# Antibody Fv design against a DUF3303 domain-containing protein

The target is a DUF3303 domain-containing protein from the Terrabacteria group.

Target sequence: MLWYCRFRWHENTRAEDVRRRVLEQHEAGTNKPDKIRGWYNLAGGGSGFLLVDTDDPHELTDLLQPYMDLVSWDVHAIYELRYQQMIDEFRQQLQATA

Starting Fv: VH: QVQLQQPGTDLVKPGASVKLSCKASGYTFTNLYMHWVKQRPGQGLEWIGNIFPLNDYTNQNEKFKNKATLTVDKSSSTAYMHLSSLTSEDSAVYYCAIFGVGGAYWGQGTTLTVSS VL: DIVMTQSQKFMSTSVGDRVSVTCKASQNIQNFLAWYQQKPGQSPKALIYSASNRYSGVPDRFTGSGSGTDFTLTISDVQSEDLTEYFCEQKFKLPATFGGGTKLEIK

Modelled complex:
Amino acid sequence: MLWYCRFRWHENTRAEDVRRRVLEQHEAGTNKPDKIRGWYNLAGGGSGFLLVDTDDPHELTDLLQPYMDLVSWDVHAIYELRYQQMIDEFRQQLQATA
Amino acid sequence: QVQLQQPGTDLVKPGASVKLSCKASGYTFTNLYMHWVKQRPGQGLEWIGNIFPLNDYTNQNEKFKNKATLTVDKSSSTAYMHLSSLTSEDSAVYYCAIFGVGGAYWGQGTTLTVSS
Amino acid sequence: DIVMTQSQKFMSTSVGDRVSVTCKASQNIQNFLAWYQQKPGQSPKALIYSASNRYSGVPDRFTGSGSGTDFTLTISDVQSEDLTEYFCEQKFKLPATFGGGTKLEIK
């Protein structure tokens, strides 16, 4: 199951604190790199998101919770849409109603 | 300078419990996970778990789930590992360790002997 | 659990030689591999993090290499103090696991 995990820095969060925390979680083995499908910043800074692949919500919490004093998380289950597959499905659906 | 101070030895009887300590100095205690590692003669190193002193967040090796409990005292910058229901298999050297960007630091280890 | 295998328990070498200690992971751990040195009666000393990066204060003669499943610690110009034991460790997936160790001995 794929999760969109948006983070937003708290108002008092400094970039140095984020860098230190990420490296600390890496050294502790808690960043679960085998579960991270993507890691993106918004170009304006102070926010971004992870794409996390797990079927266990406890595993998701274990990944995100160590950062909660620095960032707020907004978490949504997501699924991939493949462009051509969707076009084909929409054409079939519309033909069935004609 | 970073230091992790552990008592050198502890002798306990089977069936008892013990609380091993690791006093940290020379860095901000709440910034780094404290790790615990067991070493038996000839059997190498086993990772027991770690704890994040800022919020007590804990990760633990399933093998030690019912054996070891990790805690911290932020006011004294001290990490603790409570070992319960001791047997001869618990006789080992127990290390605390931290891993930071600038280095990795291990305590000198506590030699625990469980003897009847 | 990820099994870390150091196939050579003992290796013979001489001062001034080049020696390579190997470590194999049971699955891909990318570069999440550390090397430690341990002298008798002492705690482990960290040498290498992220497979190839030396910790501060570690002599240049220690070189880490590899990624994925196969990793190597190479000691060039071996010194007498290097004739001790070396372990690999992974923290890619908890629980963290260690190799069984390789002791370097006088040839």
């Amino acid at each position: 199951m794929l999760w969109y995990c948006r983070f937003r820095w708290h108002e008092n969060t400094r970039a140095e604190d984020v860098r230190r925390r990420v490296l600390e979680q890496h050294e502790a083995g808690t960043n679960k790199p085998d579960k991270i499908r993507g890691w993106y910043n918004l170009a304006g800074g102070g926010s971004g998101f992870l794409l996390v692949d797990t079927d266990d919500p406890h595993e998701l919490t274990d990944l995100l919770q160590p950062y909660m004093d620095l960032v707020s998380w907004d978490v949504h289950a997501i699924y991939e849409l493949r462009y051509q597959q969707m076009i084909d499905e929409f054409r079939q659906q519309l033909q069935a109603t004609a | 300078q970073v230091q992790l101070q552990q008592p050198g030895t502890d002798l306990v009887k089977p069936g008892a419990s013990v609380k091993l300590s690791c006093k940290a100095s020379g860095y901000t205690f709440t910034n780094l996970y404290m790790h615990w590692v067991k070493q038996r003669p000839g059997q190498g190193l086993e990772w027991i778990g770690n704890i994040f002193p800022l919020n007590d967040y804990t990760n633990q090796n399933e093998k030690f789930k019912n054996k070891a409990t990790l805690t911290v005292d932020k006011s004294s910058s001290t990490a603790y590992m409570h070992l319960s229901s001791l047997t001869s298999e618990d006789s080992a050297v127990y290390y605390c360790a931290i891993f930071g960007v600038g280095g990795a630091y291990w305590g000198q280890g506590t030699t625990l002997t469980v003897s009847s | 659990d990820i099994v870390m295998t150091q196939s050579q328990k003992f290796m013979s070498t001489s001062v001034g030689d080049r020696v390579s200690v190997t470590c194999k992971a049971s699955q891909n751990i990318q570069n999440f591999l550390a090397w430690y040195q341990q002298k008798p009666g002492q705690s482990p000393k960290a040498l290498i993090y992220s497979a190839s990066n030396r910790y501060s204060g570690v002599p240049d003669r220690f070189t880490g290499s590899g990624s994925g499943t196969d990793f190597t610690l190479t000691i060039s110009d071996v010194q007498s103090e290097d004739l001790t034991e070396y372990f690999c460790e992974q923290k890619f997936k908890l629980p963290a696991t260690f190799g069984g160790g390789t002791k370097l001995e006088i040839k």

None of these binders has been made or tested, and all structures and binding effects are predictions.

## Contacts along the target's Arg20–Ala28 helix

Round 1 makes the substitutions H:Phe52Trp and L:Lys91Arg (H: and L: mark the binder's heavy and light chains, each numbered sequentially; unprefixed residues are the target's). H:Phe52 rests against Arg21, while L:Lys91 only grazes Glu27, Ala28 and Gly29. The pair probably leaves the binder holding the target more tightly, by prediction, and the variant becomes the parent, the design on which further rounds build. H:Trp52 spans Arg21 and Pro66, and L:Arg91 forms a salt bridge with Glu27 and a hydrogen bond to its backbone. The larger ring and the guanidinium group plausibly outweigh the contacts lost between H:Asn31 and Arg20 and between H:Tyr33 and Glu24.

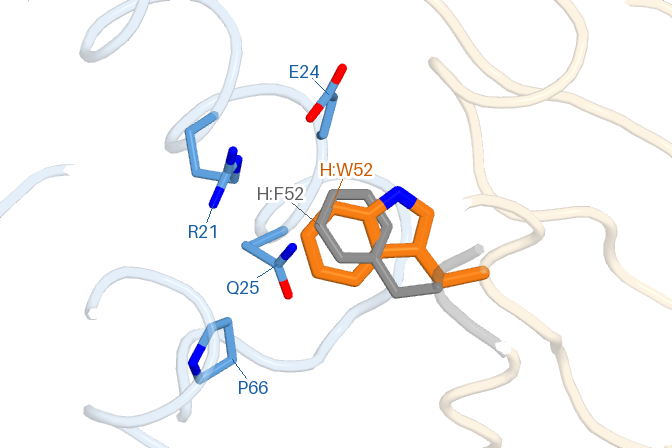
H:Phe52Trp beside Arg21, Glu24, Gln25 and Pro66, with the old side chain gray, the new one orange and target residues blue. Only one of the repeated predictions is pictured each time, with dashes for its possible hydrogen bonds; the text counts only contacts that most of the models share.

Round 2 combines H:Asn59Ile, H:Gly100Ala and L:Arg91Gly. H:Asn59 brushes Thr30, H:Gly100 brushes Glu27, and L:Arg91 bonds to Glu27. With these substitutions, the modelled complex seems far more loosely bound, so the parent stays. No reliable pose emerges. Losing the arginine's bonds is a likely cause, though its effect is not isolated.

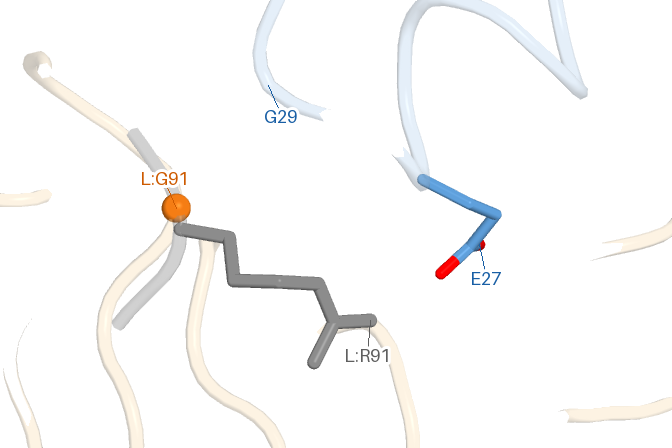
L:Arg91Gly with target Glu27 and Gly29.

Round 3 tries H:Asn31Leu and H:Tyr33Asn. H:Asn31 lightly touches Glu24, while H:Tyr33 hydrogen-bonds to Gln25 and lies against Gln25 and Ala28. If both are made, the binder is predicted to bind worse than the parent. H:Leu31 remains peripheral, and H:Asn33 keeps the hydrogen bond and the Ala28 contact but no longer packs against Gln25. The missing ring may cost more than H:Tyr57 gains by settling onto Thr61 and Gln65.

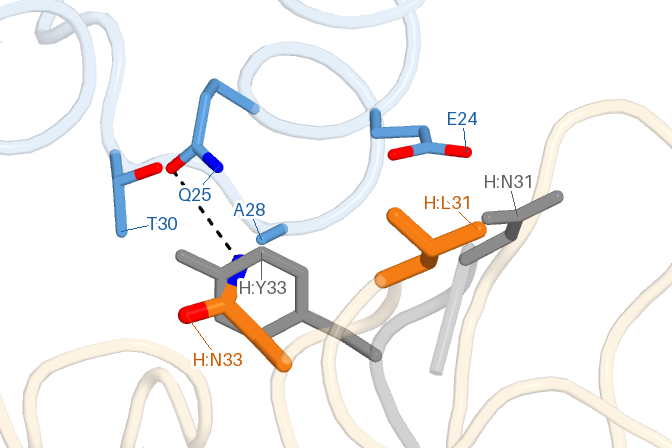
H:Tyr33Asn and H:Asn31Leu with target Glu24, Gln25, Ala28 and Thr30.

Round 4 introduces L:Phe32Leu and L:Arg91Pro, replacing a ring that covers His26 and Pro33 and the charged partner of Glu27. The pair probably leaves the binder attached far less tightly, according to the prediction. The variant cannot be placed with confidence. Proline cannot form the salt bridge and may distort CDR-L3, while leucine lacks a flat packing face.

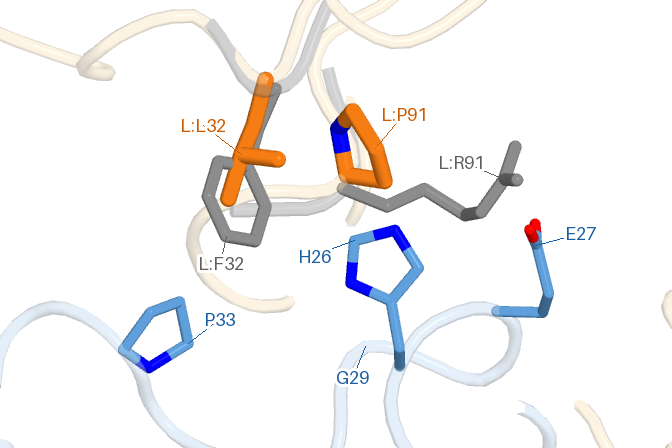
L:Arg91Pro and L:Phe32Leu laid onto the parent's pose, with target His26, Glu27, Gly29 and Pro33.

## The helix and the adjoining Gly29–Asp34 segment

Round 5 pairs H:Leu32Ser with L:Lys93Ser. H:Leu32 sits against Glu24, and L:Lys93 scarcely reaches Asp34. With the two serines, the computed complex seems more loosely bound. The pose shifts, and L:Ser93 packs against Asp34 and hydrogen-bonds to it, while H:Ser32 only grazes Glu24. The new polar contact apparently does not repay the lost leucine packing.

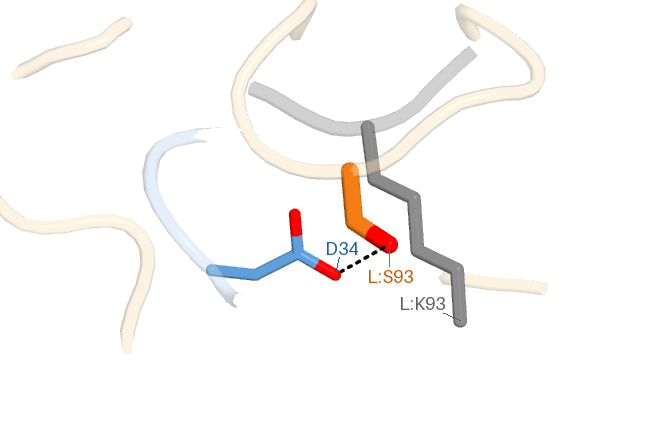
L:Lys93Ser with target Asp34.

Round 6 makes H:Trp52Tyr and L:Leu94Tyr, where the tryptophan spans Arg21 and Pro66 and the leucine lies on Gly29. If these are made, the binder is expected to bind far worse. There is no dependable pose to inspect. Tyrosine may be too narrow to replace the indole, or too bulky for the close approach to Gly29.

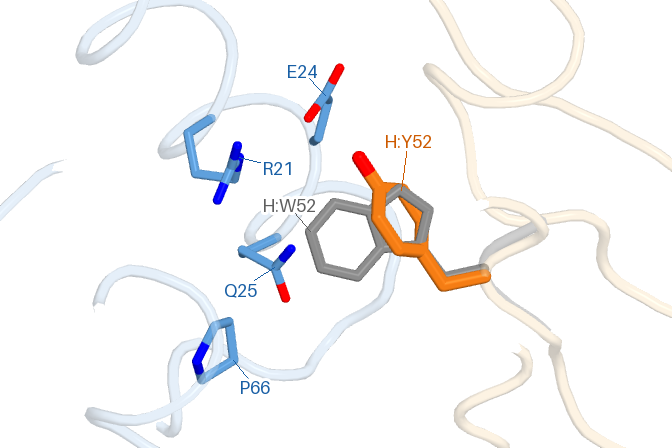
H:Trp52Tyr laid onto the parent's pose, with target Arg21, Glu24, Gln25 and Pro66.

Round 7 introduces H:Asn50Asp and H:Asn59Asp. H:Asn50 hydrogen-bonds to the Ala28 backbone, and H:Asn59 skims Thr30. The two aspartates probably leave the binder with a far weaker predicted hold, and its placement is uncertain. Aspartate lacks asparagine's hydrogen-bond donor, and the added negative charge may be repelled by an already acidic site.

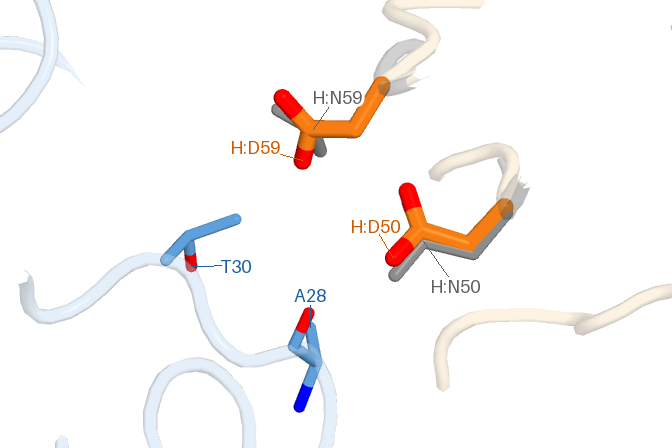
H:Asn59Asp and H:Asn50Asp laid onto the parent's pose, with target Ala28 and Thr30.

Round 8 tries H:Tyr33Arg and L:Phe92Gln. H:Tyr33 engages Gln25 and Ala28, and L:Phe92 covers Pro33 and Asp34. With this pair, the modelled complex seems more loosely bound. H:Arg33 keeps the Gln25 hydrogen bond and lies against Ala28 and Thr30, and H:Tyr57 picks up Gln65. L:Gln92, however, only brushes Gly29, Pro33 and Asp34. Proline packs well against aromatic rings, so that loss is a plausible cause.

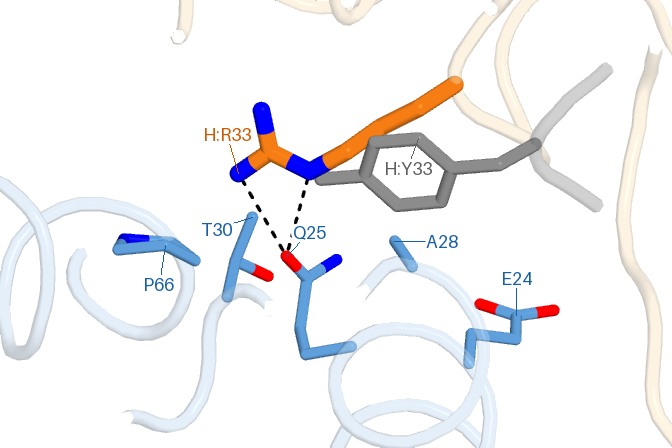
H:Tyr33Arg with target Glu24, Gln25, Ala28, Thr30 and Pro66.

Round 9 combines H:Asn59Arg, at a marginal contact with Thr30, and L:Phe92Glu, at the ring over Pro33 and Asp34. If both are made, the binder is predicted to bind worse. It adopts a different pose, in which H:Arg59 hydrogen-bonds to the His58 backbone and forms a salt bridge with Asp62. L:Glu92 pairs with Lys35 but sits near the like charge of Glu59. This repulsion and the lost aromatic packing may outweigh the new salt bridges.

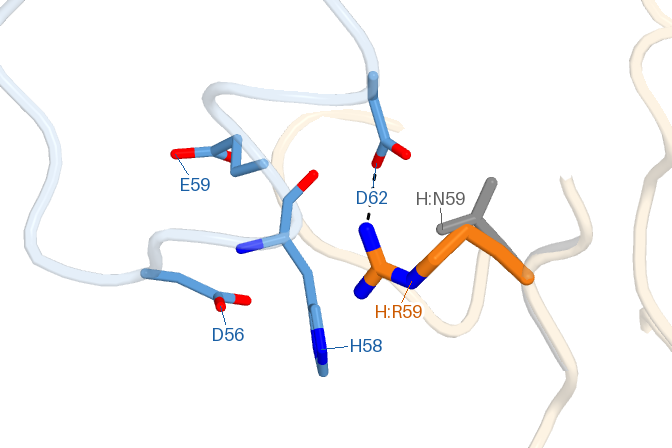
H:Asn59Arg with target Asp56, His58, Glu59 and Asp62, the parent laid onto the new pose.

Round 10 makes L:Arg91Tyr and L:Phe92Tyr, changing the partner of Glu27 and its neighbor on Pro33 and Asp34. In the prediction, the two tyrosines probably leave the binder bound far less tightly. No trustworthy pose results. Removing the charge that faces Glu27 is the more drastic chemical change and the likelier cause.

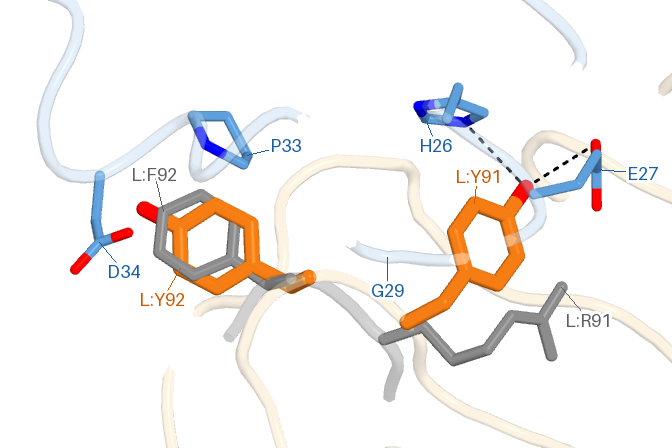
L:Arg91Tyr and L:Phe92Tyr with target His26, Glu27, Gly29, Pro33 and Asp34.

## The heavy-chain side around Arg21, Leu23 and Pro66

Round 11 brings together H:Trp52Phe, H:Val101Ala and L:Gln30Leu. H:Trp52 contacts Arg21 and Pro66, H:Val101 meets Leu23, and L:Gln30 has no consistent partner. With all three, the computed complex seems more loosely bound. Its geometry is unresolved, but both heavy-chain substitutions shrink packing side chains and may leave less surface buried.

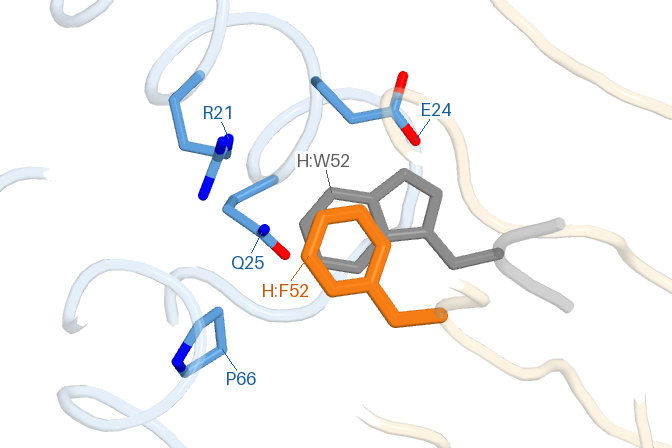
H:Trp52Phe with target Arg21, Glu24, Gln25 and Pro66.

Round 12 tries H:Trp52Leu, H:Gly102Asp and L:Gln30Ile. Of the old residues, only the tryptophan touches the target steadily, at Arg21 and Pro66. If these are made, the binder is expected to bind worse. The pose shifts and H:Asp102 forms a salt bridge with Arg20, but neither H:Leu52 nor L:Ile30 holds a contact, and H:Asn50 loses its bond to Ala28. The added charge pair seems not to make up for these losses.

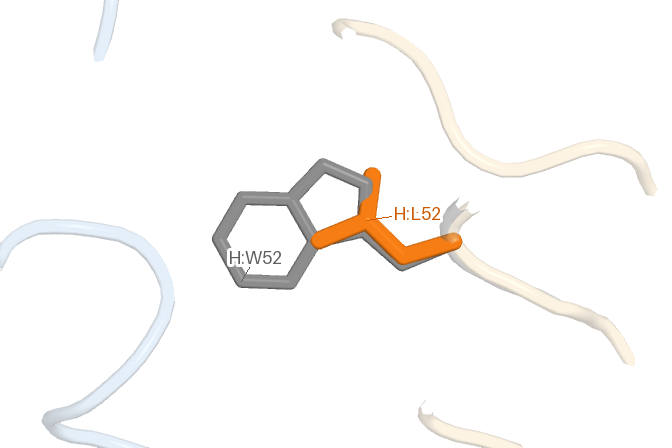
H:Trp52Leu with the parent laid onto the new pose and no target residue near enough to draw.

Round 13 introduces H:Tyr33His, H:Asn55Leu and H:Val101Ile. H:Tyr33 engages Gln25 and Ala28, H:Asn55 has no stable contact, and H:Val101 meets Leu23. The set probably leaves the binder with a tighter predicted hold, and it is carried forward as the parent. H:His33 gives up Gln25 and lies against Ala28 and Thr30, H:Leu55 grazes Gln65, and H:Ile101 reaches Arg20 as well as Leu23. Isoleucine's extra carbon may improve nonpolar packing, although no single substitution can be credited.

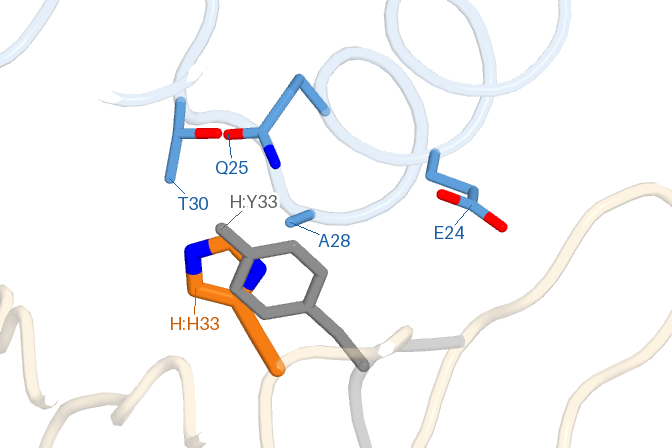
H:Tyr33His with target Glu24, Gln25, Ala28 and Thr30.

Round 14 pairs H:Trp52Leu with H:Tyr57Thr. In this parent, H:Trp52 still spans Arg21 and Pro66, whereas H:Tyr57 makes no lasting contact. With both substitutions, the modelled complex seems far more loosely bound. No convincing pose is found. Leucine is probably too short to bridge the two target helices, and removing the nearby tyrosine may add to the cost.

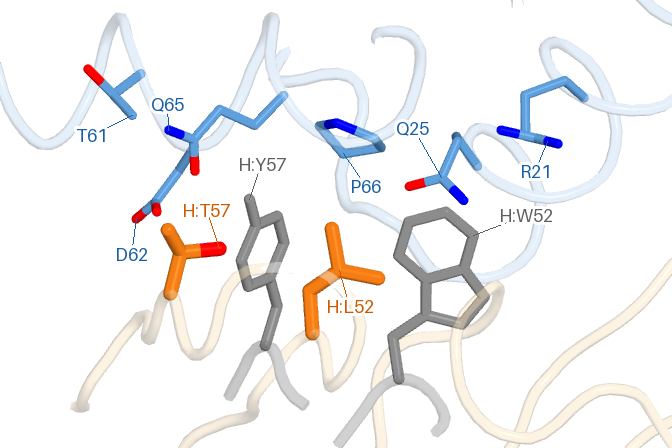
H:Trp52Leu and H:Tyr57Thr with target Arg21, Gln25, Thr61, Asp62, Gln65 and Pro66.

## The surface around His26, Ala28 and Pro33

Round 15 combines H:Leu54Asp, L:Phe32Arg and L:Leu94Ala. H:Leu54 skims Arg21, L:Phe32 covers His26 and Pro33, and L:Leu94 lies on Gly29. If all three are made, the binder is predicted to bind far worse. Without a reliable pose the cause is uncertain, but charged or smaller residues probably strip away the light chain's nonpolar packing.

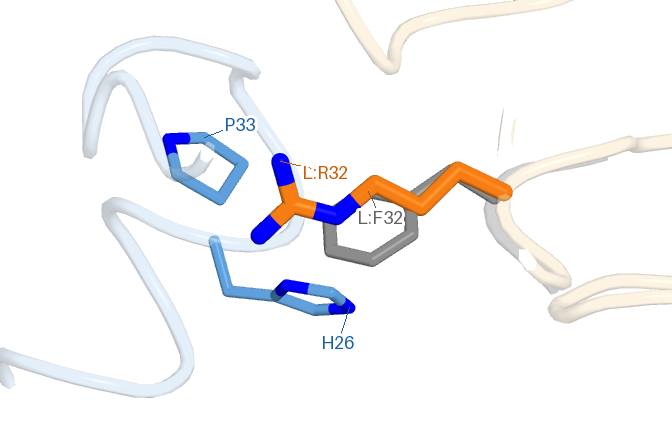
L:Phe32Arg laid onto the parent's pose, with target His26 and Pro33.

Round 16 makes H:Asn50His and L:Phe92Tyr. H:Asn50 bonds to the Ala28 backbone, and L:Phe92 rests on Pro33 and Asp34. The pair probably leaves the binder bound more tightly, as modelled, and the variant becomes the parent. H:His50 keeps the hydrogen bond and adds packing against Ala28, while L:Tyr92 preserves the ring's contacts. The gain may come from adding surface without giving up an interaction. This also suggests that L:Arg91Tyr is the main liability in round 10.

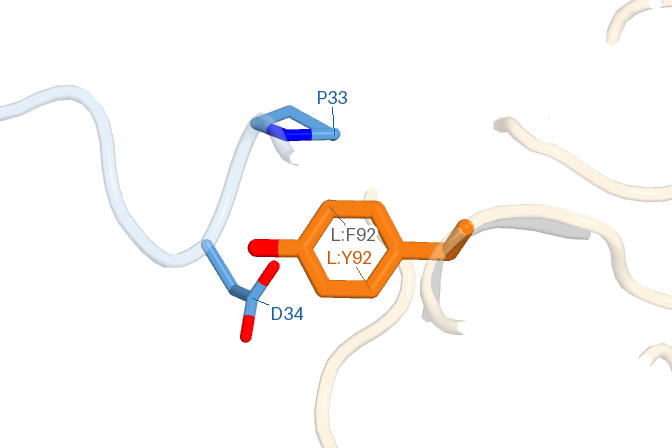
L:Phe92Tyr with target Pro33 and Asp34.

Round 17 tries H:Phe99Pro and L:Phe32Tyr. H:Phe99 just reaches Glu27, and L:Phe32 covers His26 and Pro33. With these substitutions, the computed complex seems more loosely bound, and the parent is kept. Both positions retain their contacts. Elsewhere, H:His33 gains hydrogen bonds to Glu24 but leaves Thr30, H:His35 loses Ala28, and H:Ile101 loses Arg20. Proline may reshape CDR-H3 and disturb its neighbors, though the tyrosine could also contribute.

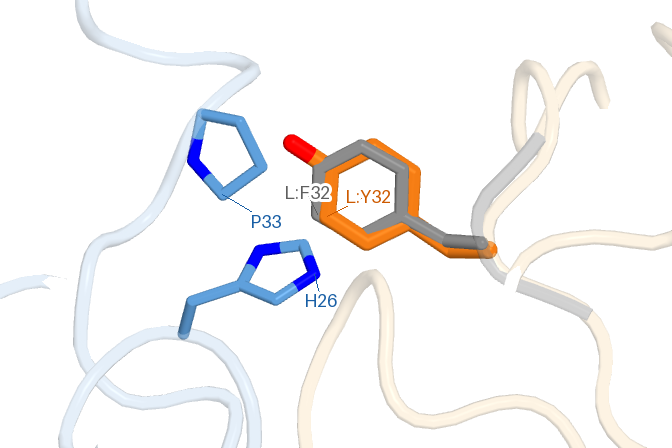
L:Phe32Tyr with target His26 and Pro33.

## The interface as a whole

The best design is that of round 16, which carries H:Tyr33His, H:Asn50His, H:Phe52Trp, H:Asn55Leu, H:Val101Ile, L:Lys91Arg and L:Phe92Tyr. It is predicted to bind far better than the starting Fv, and its interface is modelled with moderate confidence.

Final Fv: VH: QVQLQQPGTDLVKPGASVKLSCKASGYTFTNLHMHWVKQRPGQGLEWIGHIWPLLDYTNQNEKFKNKATLTVDKSSSTAYMHLSSLTSEDSAVYYCAIFGIGGAYWGQGTTLTVSS VL: DIVMTQSQKFMSTSVGDRVSVTCKASQNIQNFLAWYQQKPGQSPKALIYSASNRYSGVPDRFTGSGSGTDFTLTISDVQSEDLTEYFCEQRYKLPATFGGGTKLEIK

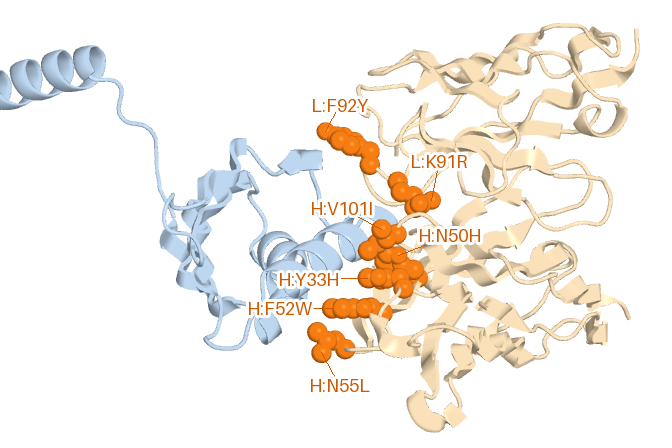
The final complex, with the target pale blue, the binder pale orange and side chains that differ from the start as orange spheres.

Because every round changes several residues, preferences at single positions remain inferences. On the heavy chain, the predictions favor tryptophan at H:52, broad enough to span Arg21 and Pro66, and a branched nonpolar residue such as isoleucine at H:101, against Arg20 and Leu23. Histidines at H:33, H:35 and H:50 surround Ala28, with H:50 hydrogen-bonding to its backbone. H:Leu32 on Glu24 and H:Tyr57 on Gln65 complete this side.

On the light chain, the predictions favor arginine at L:91, which engages both the charge and the backbone of Glu27. They also favor aromatic rings around Pro33, phenylalanine at L:32 and tyrosine or phenylalanine at L:92, together with leucine at L:94 over Gly29.

They disfavor smaller residues at H:52, uncharged residues at L:91, nonaromatic residues against Pro33, and paired acids at H:50 and H:59. Variants that gain a salt bridge or hydrogen bond at the rim while giving up a large packing side chain also fare worse. The favored designs keep the aromatic contacts and the Glu27 salt bridge and extend the packing around them.